Q: The target is the FMN-binding protein MioC from Gammaproteobacteria: MYTFEIIVGTTLGSAEYVADHLAEKLIDQGFKVNIHLDPNLASLPIDHNHPWIICTATHGAGDYPDNIAPLALQLQQTTPNLSRVKYAVIALGSKSYDQFCNAGHMIDRQLAKLNANKVSKTLEICTLETPIPEDAIDDWYPEWANNWL

The starting design is a 70-residue minibinder: QVITFDRAVGRARGRERRRRNRRELQANPELKARFAAFVEENGFPLLRPHEDGETPFDIALAAFLASLGL

The two are predicted to dock like this:
């Protein structure tokens, strides 16, 4: 039985909304969920029973939000072997910027470089097209859960 | 900080998040004006906050902040 580790990247809480909404769906299906608001590599389980779900906004013109940037740096500097980790990415962004969802894509590439196992296509949520981002979760979750869970 | 999530935690986090959003809006007159425009543009009716539960006002405010990448 999975315990999901939801890793949040946000400036003022938009990605927290999405993370909490997903967490509610997962616990309603009987899974356990931990939410990492100031994620740190030492606090993250590296094993196949603890899949990682990255839920991150993009700050500025393509940067990590401040709360997830330290984890991204730790991954870059320590290069852990994440071959026991399954992961999915939920990226929030705006198509009005050149670097749409770039923080989500950067962390995706970093995890793949460290041998983590991507279990689903990245969910990109454009805040211009989907002003209520949890609607994107509601539309996406049934197929995603059926395919993976 | 690592939070073990359950429905009680989710309700408490929802209440705290809604309070934080309202504080941010009240602290910034420019955001207030932009929120009013956002509500009208996207068809959200302007509603008063009612209770600790999520209201249409809180839904619209969360959507507004998300549209700003916040």
């Amino acid at each position: 039985m999975y315990t999901f580790e939801i890793i949040v990247g946000t400036t003022l809480g938009s990605a927290e909304y999405v993370a909490d909404h997903l967490a509610e769906k997962l616990i309603d299906q009987g899974f356990k969920v931990n939410i990492h608001l100031d994620p740190n590599l030492a606090s993250l389980p590296i094993d196949h029973n603890h899949p990682w779900i990255i839920c991150t906004a993009t700050h500025g013109a393509g940067d990590y939000p401040d709360n997830i940037a330290p984890l991204a740096l730790q991954l870059q500097q320590t290069t852990p072997n994440l071959s026991r980790v399954k992961y999915a990415v939920i990226a929030l962004g705006s198509k009005s910027y050149d670097q749409f969802c770039n923080a989500g894509h950067m962390i995706d590439r970093q995890l793949a470089k460290l041998n983590a196992n991507k279990v689903s296509k990245t969910l990109e949520i454009c805040t211009l097209e989907t002003p209520i981002p949890e609607d994107a979760i509601d539309d996406w979750y049934p197929e995603w859960a059926n395919n993976w869970l | 900080q690592v939070i073990t999530f359950d429905r009680a935690v989710g309700r408490a986090r929802g209440r705290e998040r809604r309070r934080r959003n309202r504080r941010e809006l009240q602290a910034n007159p420019e955001l207030k004006a932009r929120f009013a425009a956002f509500v009208e543009e996207n068809g959200f009716p302007l509603l008063r906050p009612h209770e600790d539960g999520e209201t249409p006002f809180d839904i619209a405010l969360a959507a507004f902040l998300a549209s700003l990448g916040l």

How does it sit?

A: Every structure and outcome here is a computed prediction, not a measurement. The binder's opening strand pairs with the target's strand around Ile35, and binder Phe5 lies between that strand and a target helix. Arg7, Arg13, Arg17 and Arg20 of the binder's first helix form salt bridges to target acids. Its third helix reaches target Tyr17 and Pro131, and its terminal Leu70 meets the target loop around Leu12. This design is the reference until a step improves on it.

Q: Are p.Arg17Lys and p.Phe38Asp together predicted to strengthen or weaken binding?

A: To weaken it greatly. Binder Arg17 lies against target Tyr17 and pairs with Asp20, while binder Phe38 has no lasting target contact. The variant cannot be placed reliably, and neither mutation can be singled out.

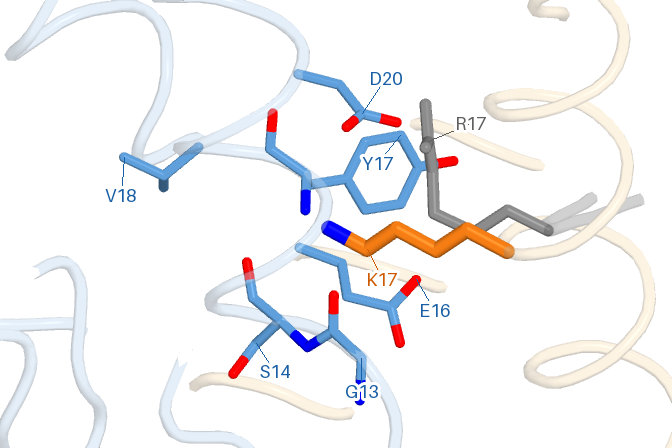
p.Arg17Lys laid onto the reference pose near target Tyr17 and Asp20, with the old side chain gray, the new orange and target residues blue. Dashes in these pictures mark polar contacts in a single prediction; the discussion ignores those that don't recur across predictions.

Q: Would p.Arg7Lys with p.Arg17Met make the binder worse or better?

A: Much worse, by prediction, with no dependable pose. The two arginines bridge to target Asp28 and Asp20 respectively. Lysine keeps the charge with less reach and methionine drops it, so either could matter.

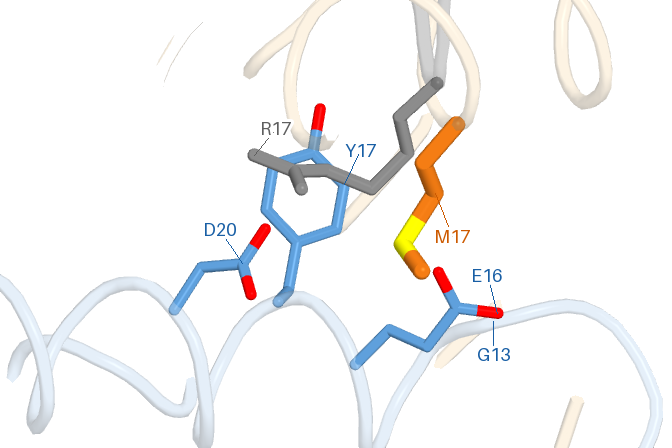
p.Arg17Met laid onto the reference pose beside target Glu16, Tyr17 and Asp20.

Q: Is the binder improved by p.Ala66Val?

A: In the prediction, yes, and this becomes the reference. Alanine touches target Pro133 and hydrogen-bonds through its backbone to Thr127. Valine rests against both and Pro131, probably filling that partly nonpolar patch better, although binder Arg20 and Leu70 each lose a hydrogen bond.

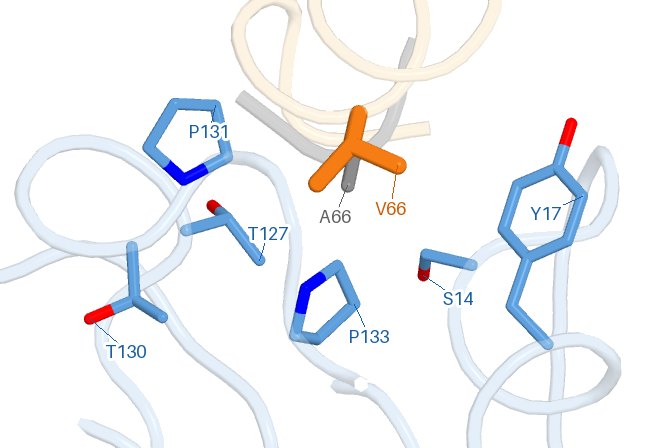
p.Ala66Val among target Thr127, Pro131 and Pro133.

Q: Does p.Leu70Glu give the target a stronger partner than the reference?

A: No, a far weaker one is predicted. Leucine offers a nonpolar contact to target Leu12, and with glutamate the binder finds no reliable placement. Leucine stays.

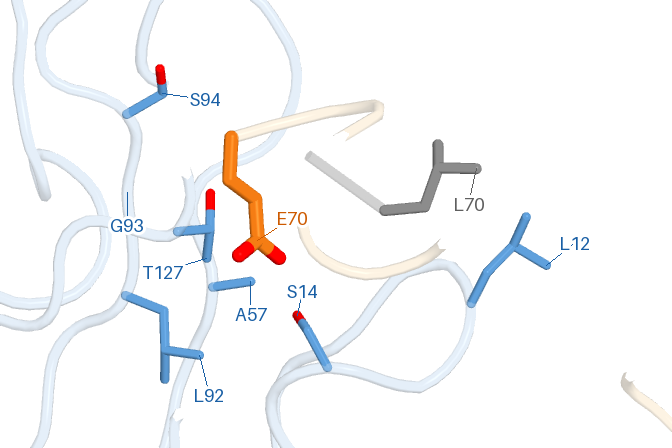
p.Leu70Glu laid onto the reference pose near target Leu12, Ser14 and Ala57.

Q: Should I worry that p.Gln26Glu might wreck binding?

A: No, it is expected to enhance it, and it joins the reference. Neither side chain holds a target contact, so the contacts leave the gain unexplained.

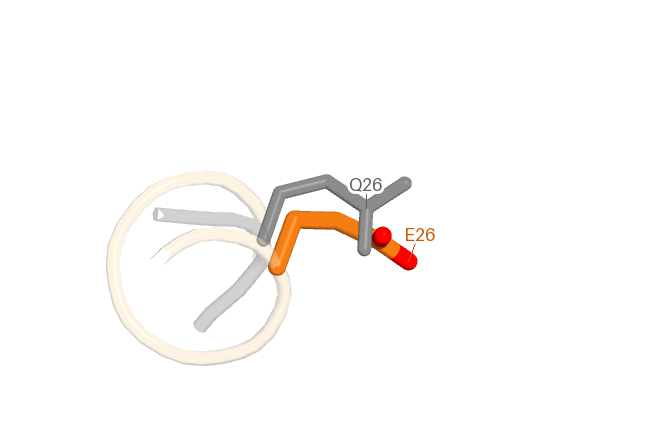
p.Gln26Glu, with no target residue close enough to draw.

Q: Which way does affinity move with p.Arg7Tyr and p.Arg17Lys?

A: Steeply downward in the prediction, leaving the pose uncertain. Tyrosine cannot reproduce the salt bridge to target Asp28, and lysine lacks the flat group that suits arginine to target Tyr17. All three pairs that alter binder Arg17 fare badly, but none isolates it.

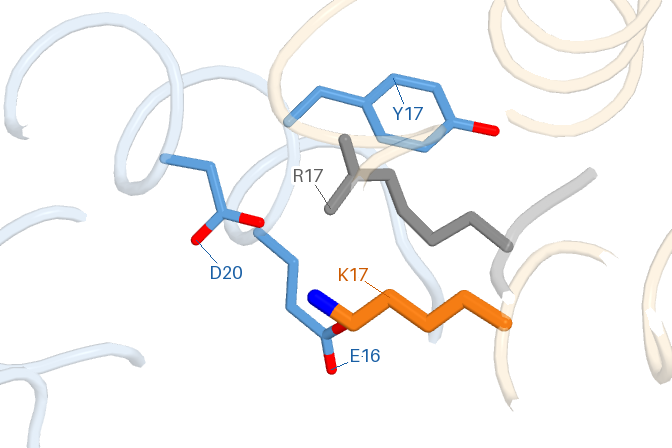
p.Arg17Lys laid onto the reference pose by target Glu16, Tyr17 and Asp20.

Q: Is p.Thr4Tyr predicted to strengthen or weaken binding?

A: To weaken it severely. Threonine hydrogen-bonds to target Asn34, and the tyrosine variant has no trustworthy pose. A small, branched, polar residue probably suits the strand pairing better than a bulky ring.

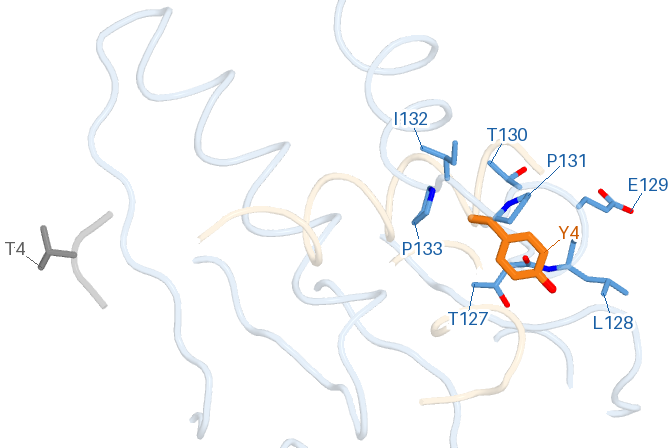
p.Thr4Tyr laid onto the reference pose, with target Thr127 through Pro133 drawn.

Q: Would p.Arg19Ala with p.Leu70Glu make binding worse or better?

A: Better, as modelled, and both enter the reference. Binder position 19 holds no target contact either way. Where leucine touches only target Leu12, glutamate hydrogen-bonds to the Thr10 and Ser14 side chains and the backbone from Thr11 to Ser14, while its own backbone bonds to His59 and Gly60. This resembles a phosphate-binding loop cradling a negative charge.

Q: How does that square with the earlier p.Leu70Glu step?

A: This variant also carries p.Gln26Glu and p.Arg19Ala. The glutamate's fit appears to depend on that background, though the contacts do not show why.

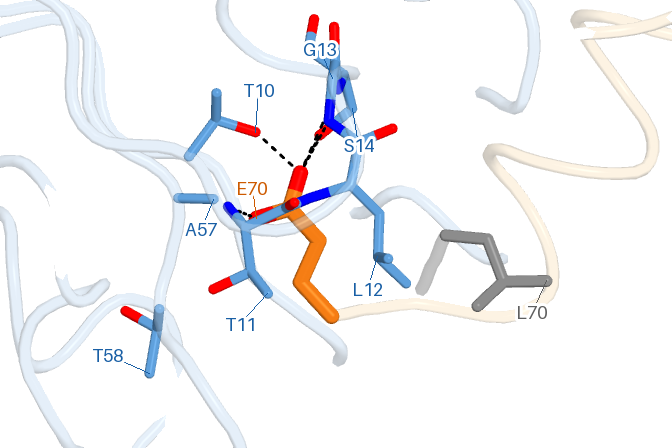
p.Leu70Glu beside target Thr10 through Ser14, with the old binder laid onto the new pose.

Q: Is the binder improved by p.Gln1Phe with p.Asn21Asp?

A: It appears not; predicted binding worsens sharply. Position 1 keeps its backbone bond to target Leu37 and adds nonpolar contact, while position 21 still bonds to target Tyr17. Elsewhere, binder Ile59 gains target Ile132, but Val66 loses Pro131 and Glu70 loosens at Thr10 and His59. Those losses may contribute, though neither mutation is isolated.

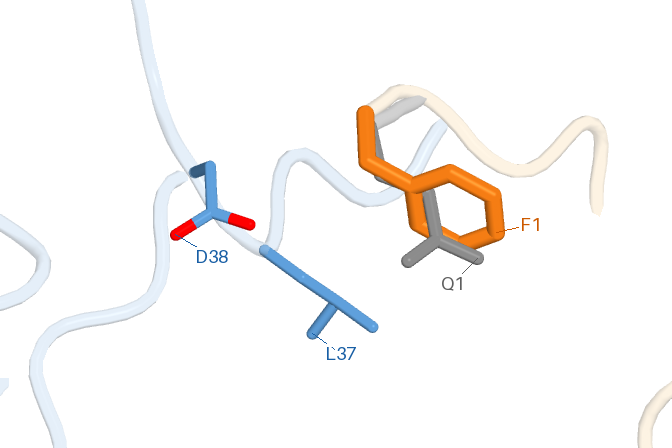
p.Gln1Phe next to target Leu37 and Asp38.

Q: Do p.Phe5Leu and p.Arg13Asn give the target a stronger partner?

A: No, the predicted partner is much weaker and cannot be placed with confidence. Leucine shrinks the side chain lying against target Ala23, Ile27, Val33 and Ile35, and asparagine cannot keep the salt bridges to Glu16 and Asp20. Either could be responsible.

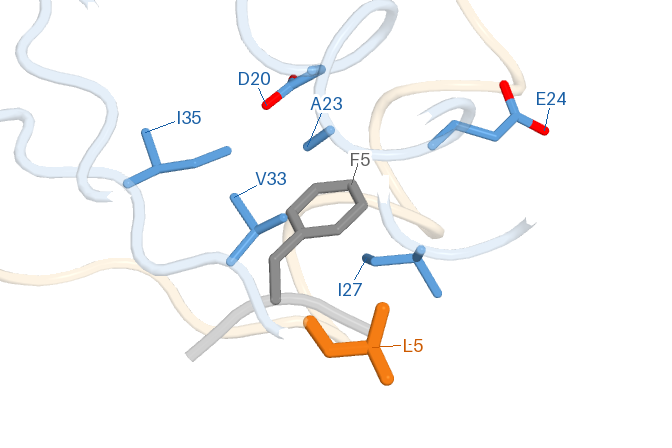
p.Phe5Leu near target Ala23, Ile27, Val33 and Ile35.

Q: Should I fear for binding with p.Phe5Tyr?

A: No, predicted binding seems untouched. Tyrosine keeps the ring's contacts and adds a hydrogen bond to target Glu24, perhaps offset by the cost of taking its hydroxyl out of water. Phenylalanine stays.

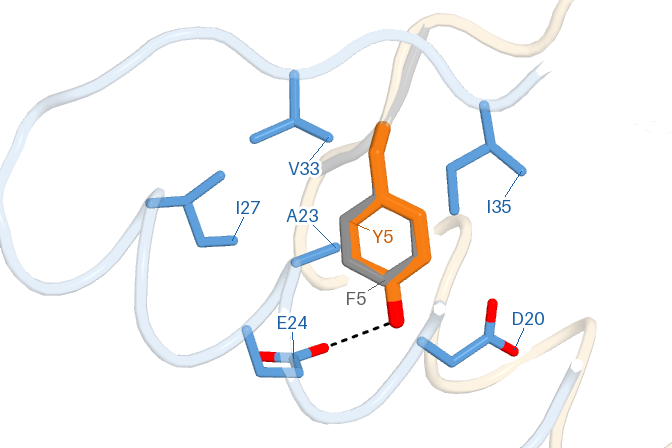
p.Phe5Tyr among target Glu24, Ile27, Val33 and Ile35.

Q: Where does affinity go with p.Arg13Leu?

A: Far down, by prediction. Arginine bridges to target Glu16 and Asp20, whereas leucine only grazes Asp20, and binder Glu70 loses its bonds to His59 and Gly60. This acidic patch seems to need a positive partner.

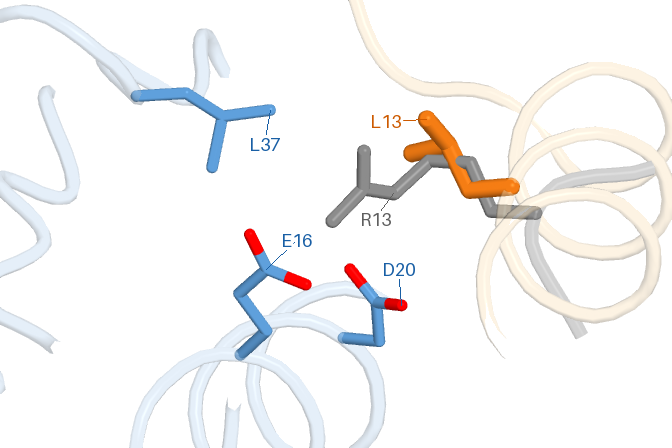
p.Arg13Leu facing target Glu16, Asp20 and Leu37.

Q: Is p.Glu24Leu predicted to strengthen or weaken binding?

A: To strengthen it, so it joins the reference. Binder Glu24 touches target Leu12 in the starting design, but now neither it nor leucine holds a contact. Shedding a negative charge may help against an acidic target, though p.Gln26Glu adds one and also helps, so the cause is unclear.

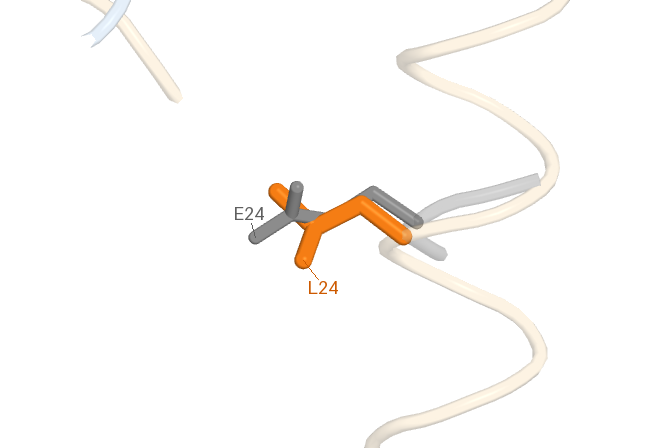
p.Glu24Leu, with no target residue within drawing range.

Q: Would p.Val2Ile make the binder worse or better?

A: Neither, in the prediction. Both branched side chains lean on target His36, and the extra carbon finds no new partner. Valine stays.

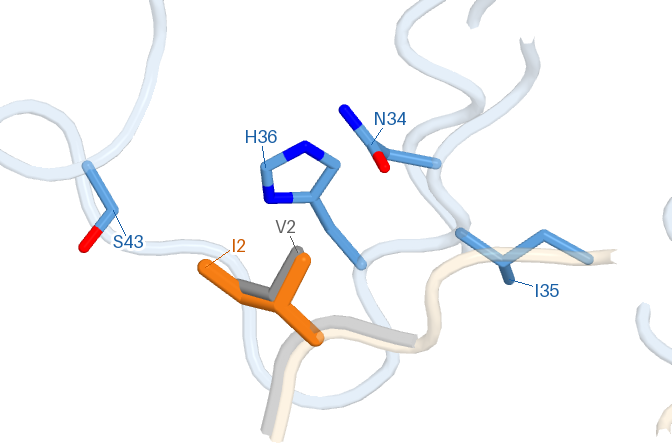
p.Val2Ile alongside target Asn34, Ile35 and His36.

Q: Is the binder improved by p.Phe5Leu alone?

A: It appears not; computed binding falls steeply and the pose becomes uncertain. Since tyrosine is tolerated, the groove lined by target Ala23, Ile27, Val33 and Ile35 probably needs a broad aromatic ring, which leucine cannot supply.

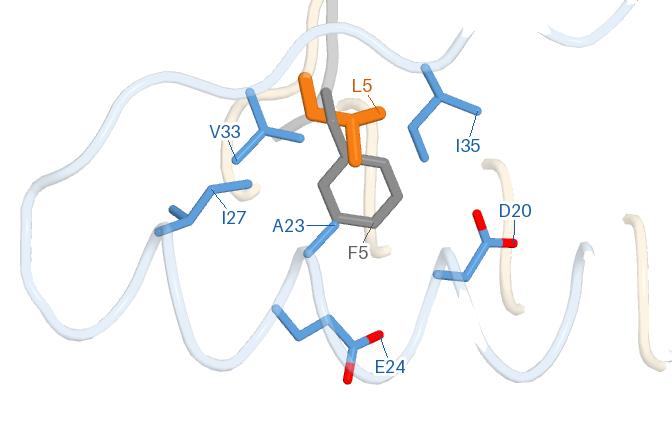
p.Phe5Leu by target Ala23, Glu24, Ile27 and Ile35.

Q: Does p.His50Gln give the target a stronger partner?

A: No, an equivalent one is predicted. This binder loop position holds no target contact either way, and a new touch between binder Arg13 and target Leu37 brings no evident gain. Histidine stays.

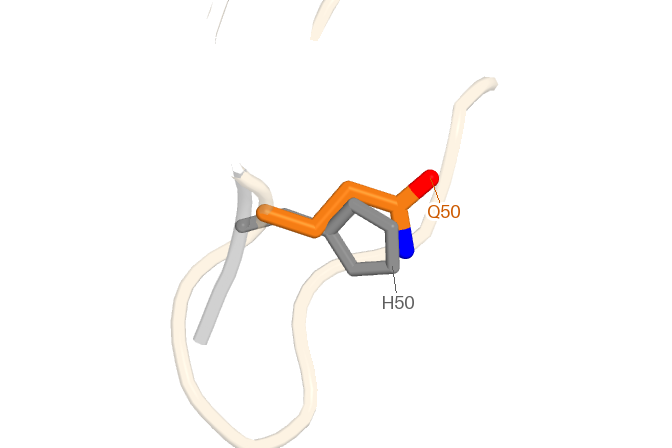
p.His50Gln, with no target residue near enough to show.

Q: Should I worry about p.Val2Ile combined with p.Lys32Gln?

A: No, they seem to leave predicted binding alone. Isoleucine again meets target His36, and binder position 32 stays out of contact. Neither is kept.

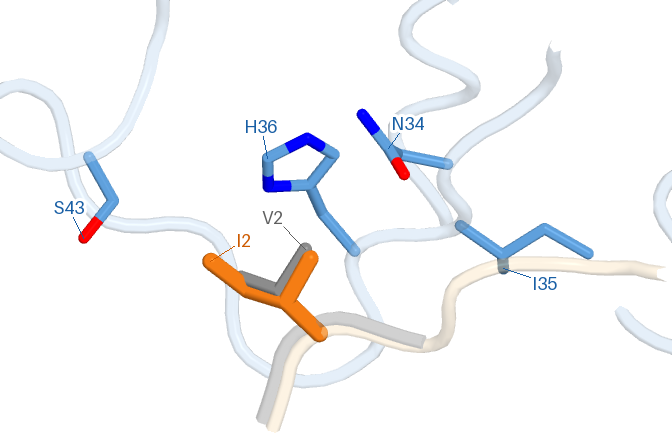
p.Val2Ile near target Asn34, His36 and Ser43.

Q: Which way does affinity move with p.Leu46Pro?

A: Predicted affinity stays put, and so does the reference. Neither residue engages the target, and this binder loop apparently accommodates proline's rigid backbone.

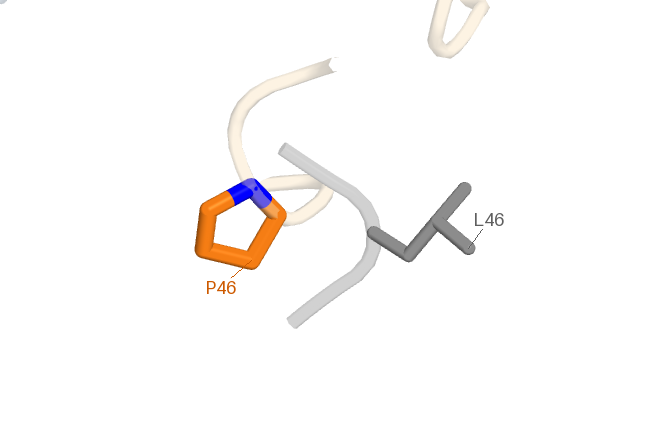
p.Leu46Pro, with no target residue close enough to appear.

Q: Which design is best overall?

A: The one carrying p.Arg19Ala, p.Glu24Leu, p.Gln26Glu, p.Ala66Val and p.Leu70Glu, with a confidently modelled interface and far better predicted binding than the start: QVITFDRAVGRARGRERRARNRRLLEANPELKARFAAFVEENGFPLLRPHEDGETPFDIALAAFLVSLGE

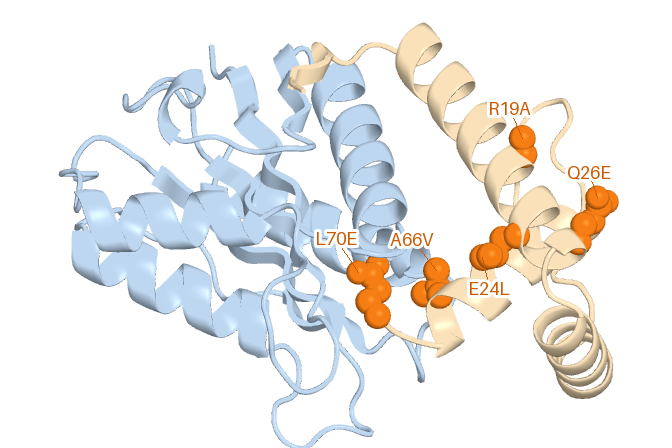
The final complex, with the target pale blue, the binder pale orange and the side chains that differ from the start as orange spheres.

Q: What does this target want from a binder?

A: The predictions favor a strand paired with the target's, with a small polar Thr4 for target Asn34 and an aromatic ring at binder position 5. They favor Arg13 against target Glu16 and Asp20, and keeping Arg7 and Arg17, although those two only change in paired mutations. Binder position 66 suits a compact nonpolar residue against target Pro131 and Pro133. Glu70 suits the target loop from Thr10 to Ser14, but only shows this alongside binder Ala19 and Glu26. Away from the interface, Leu24 and Glu26 help for unclear reasons.

The predictions argue against tyrosine at binder position 4, leucine at 5, an uncharged residue at 13, and combining p.Gln1Phe with p.Asn21Asp.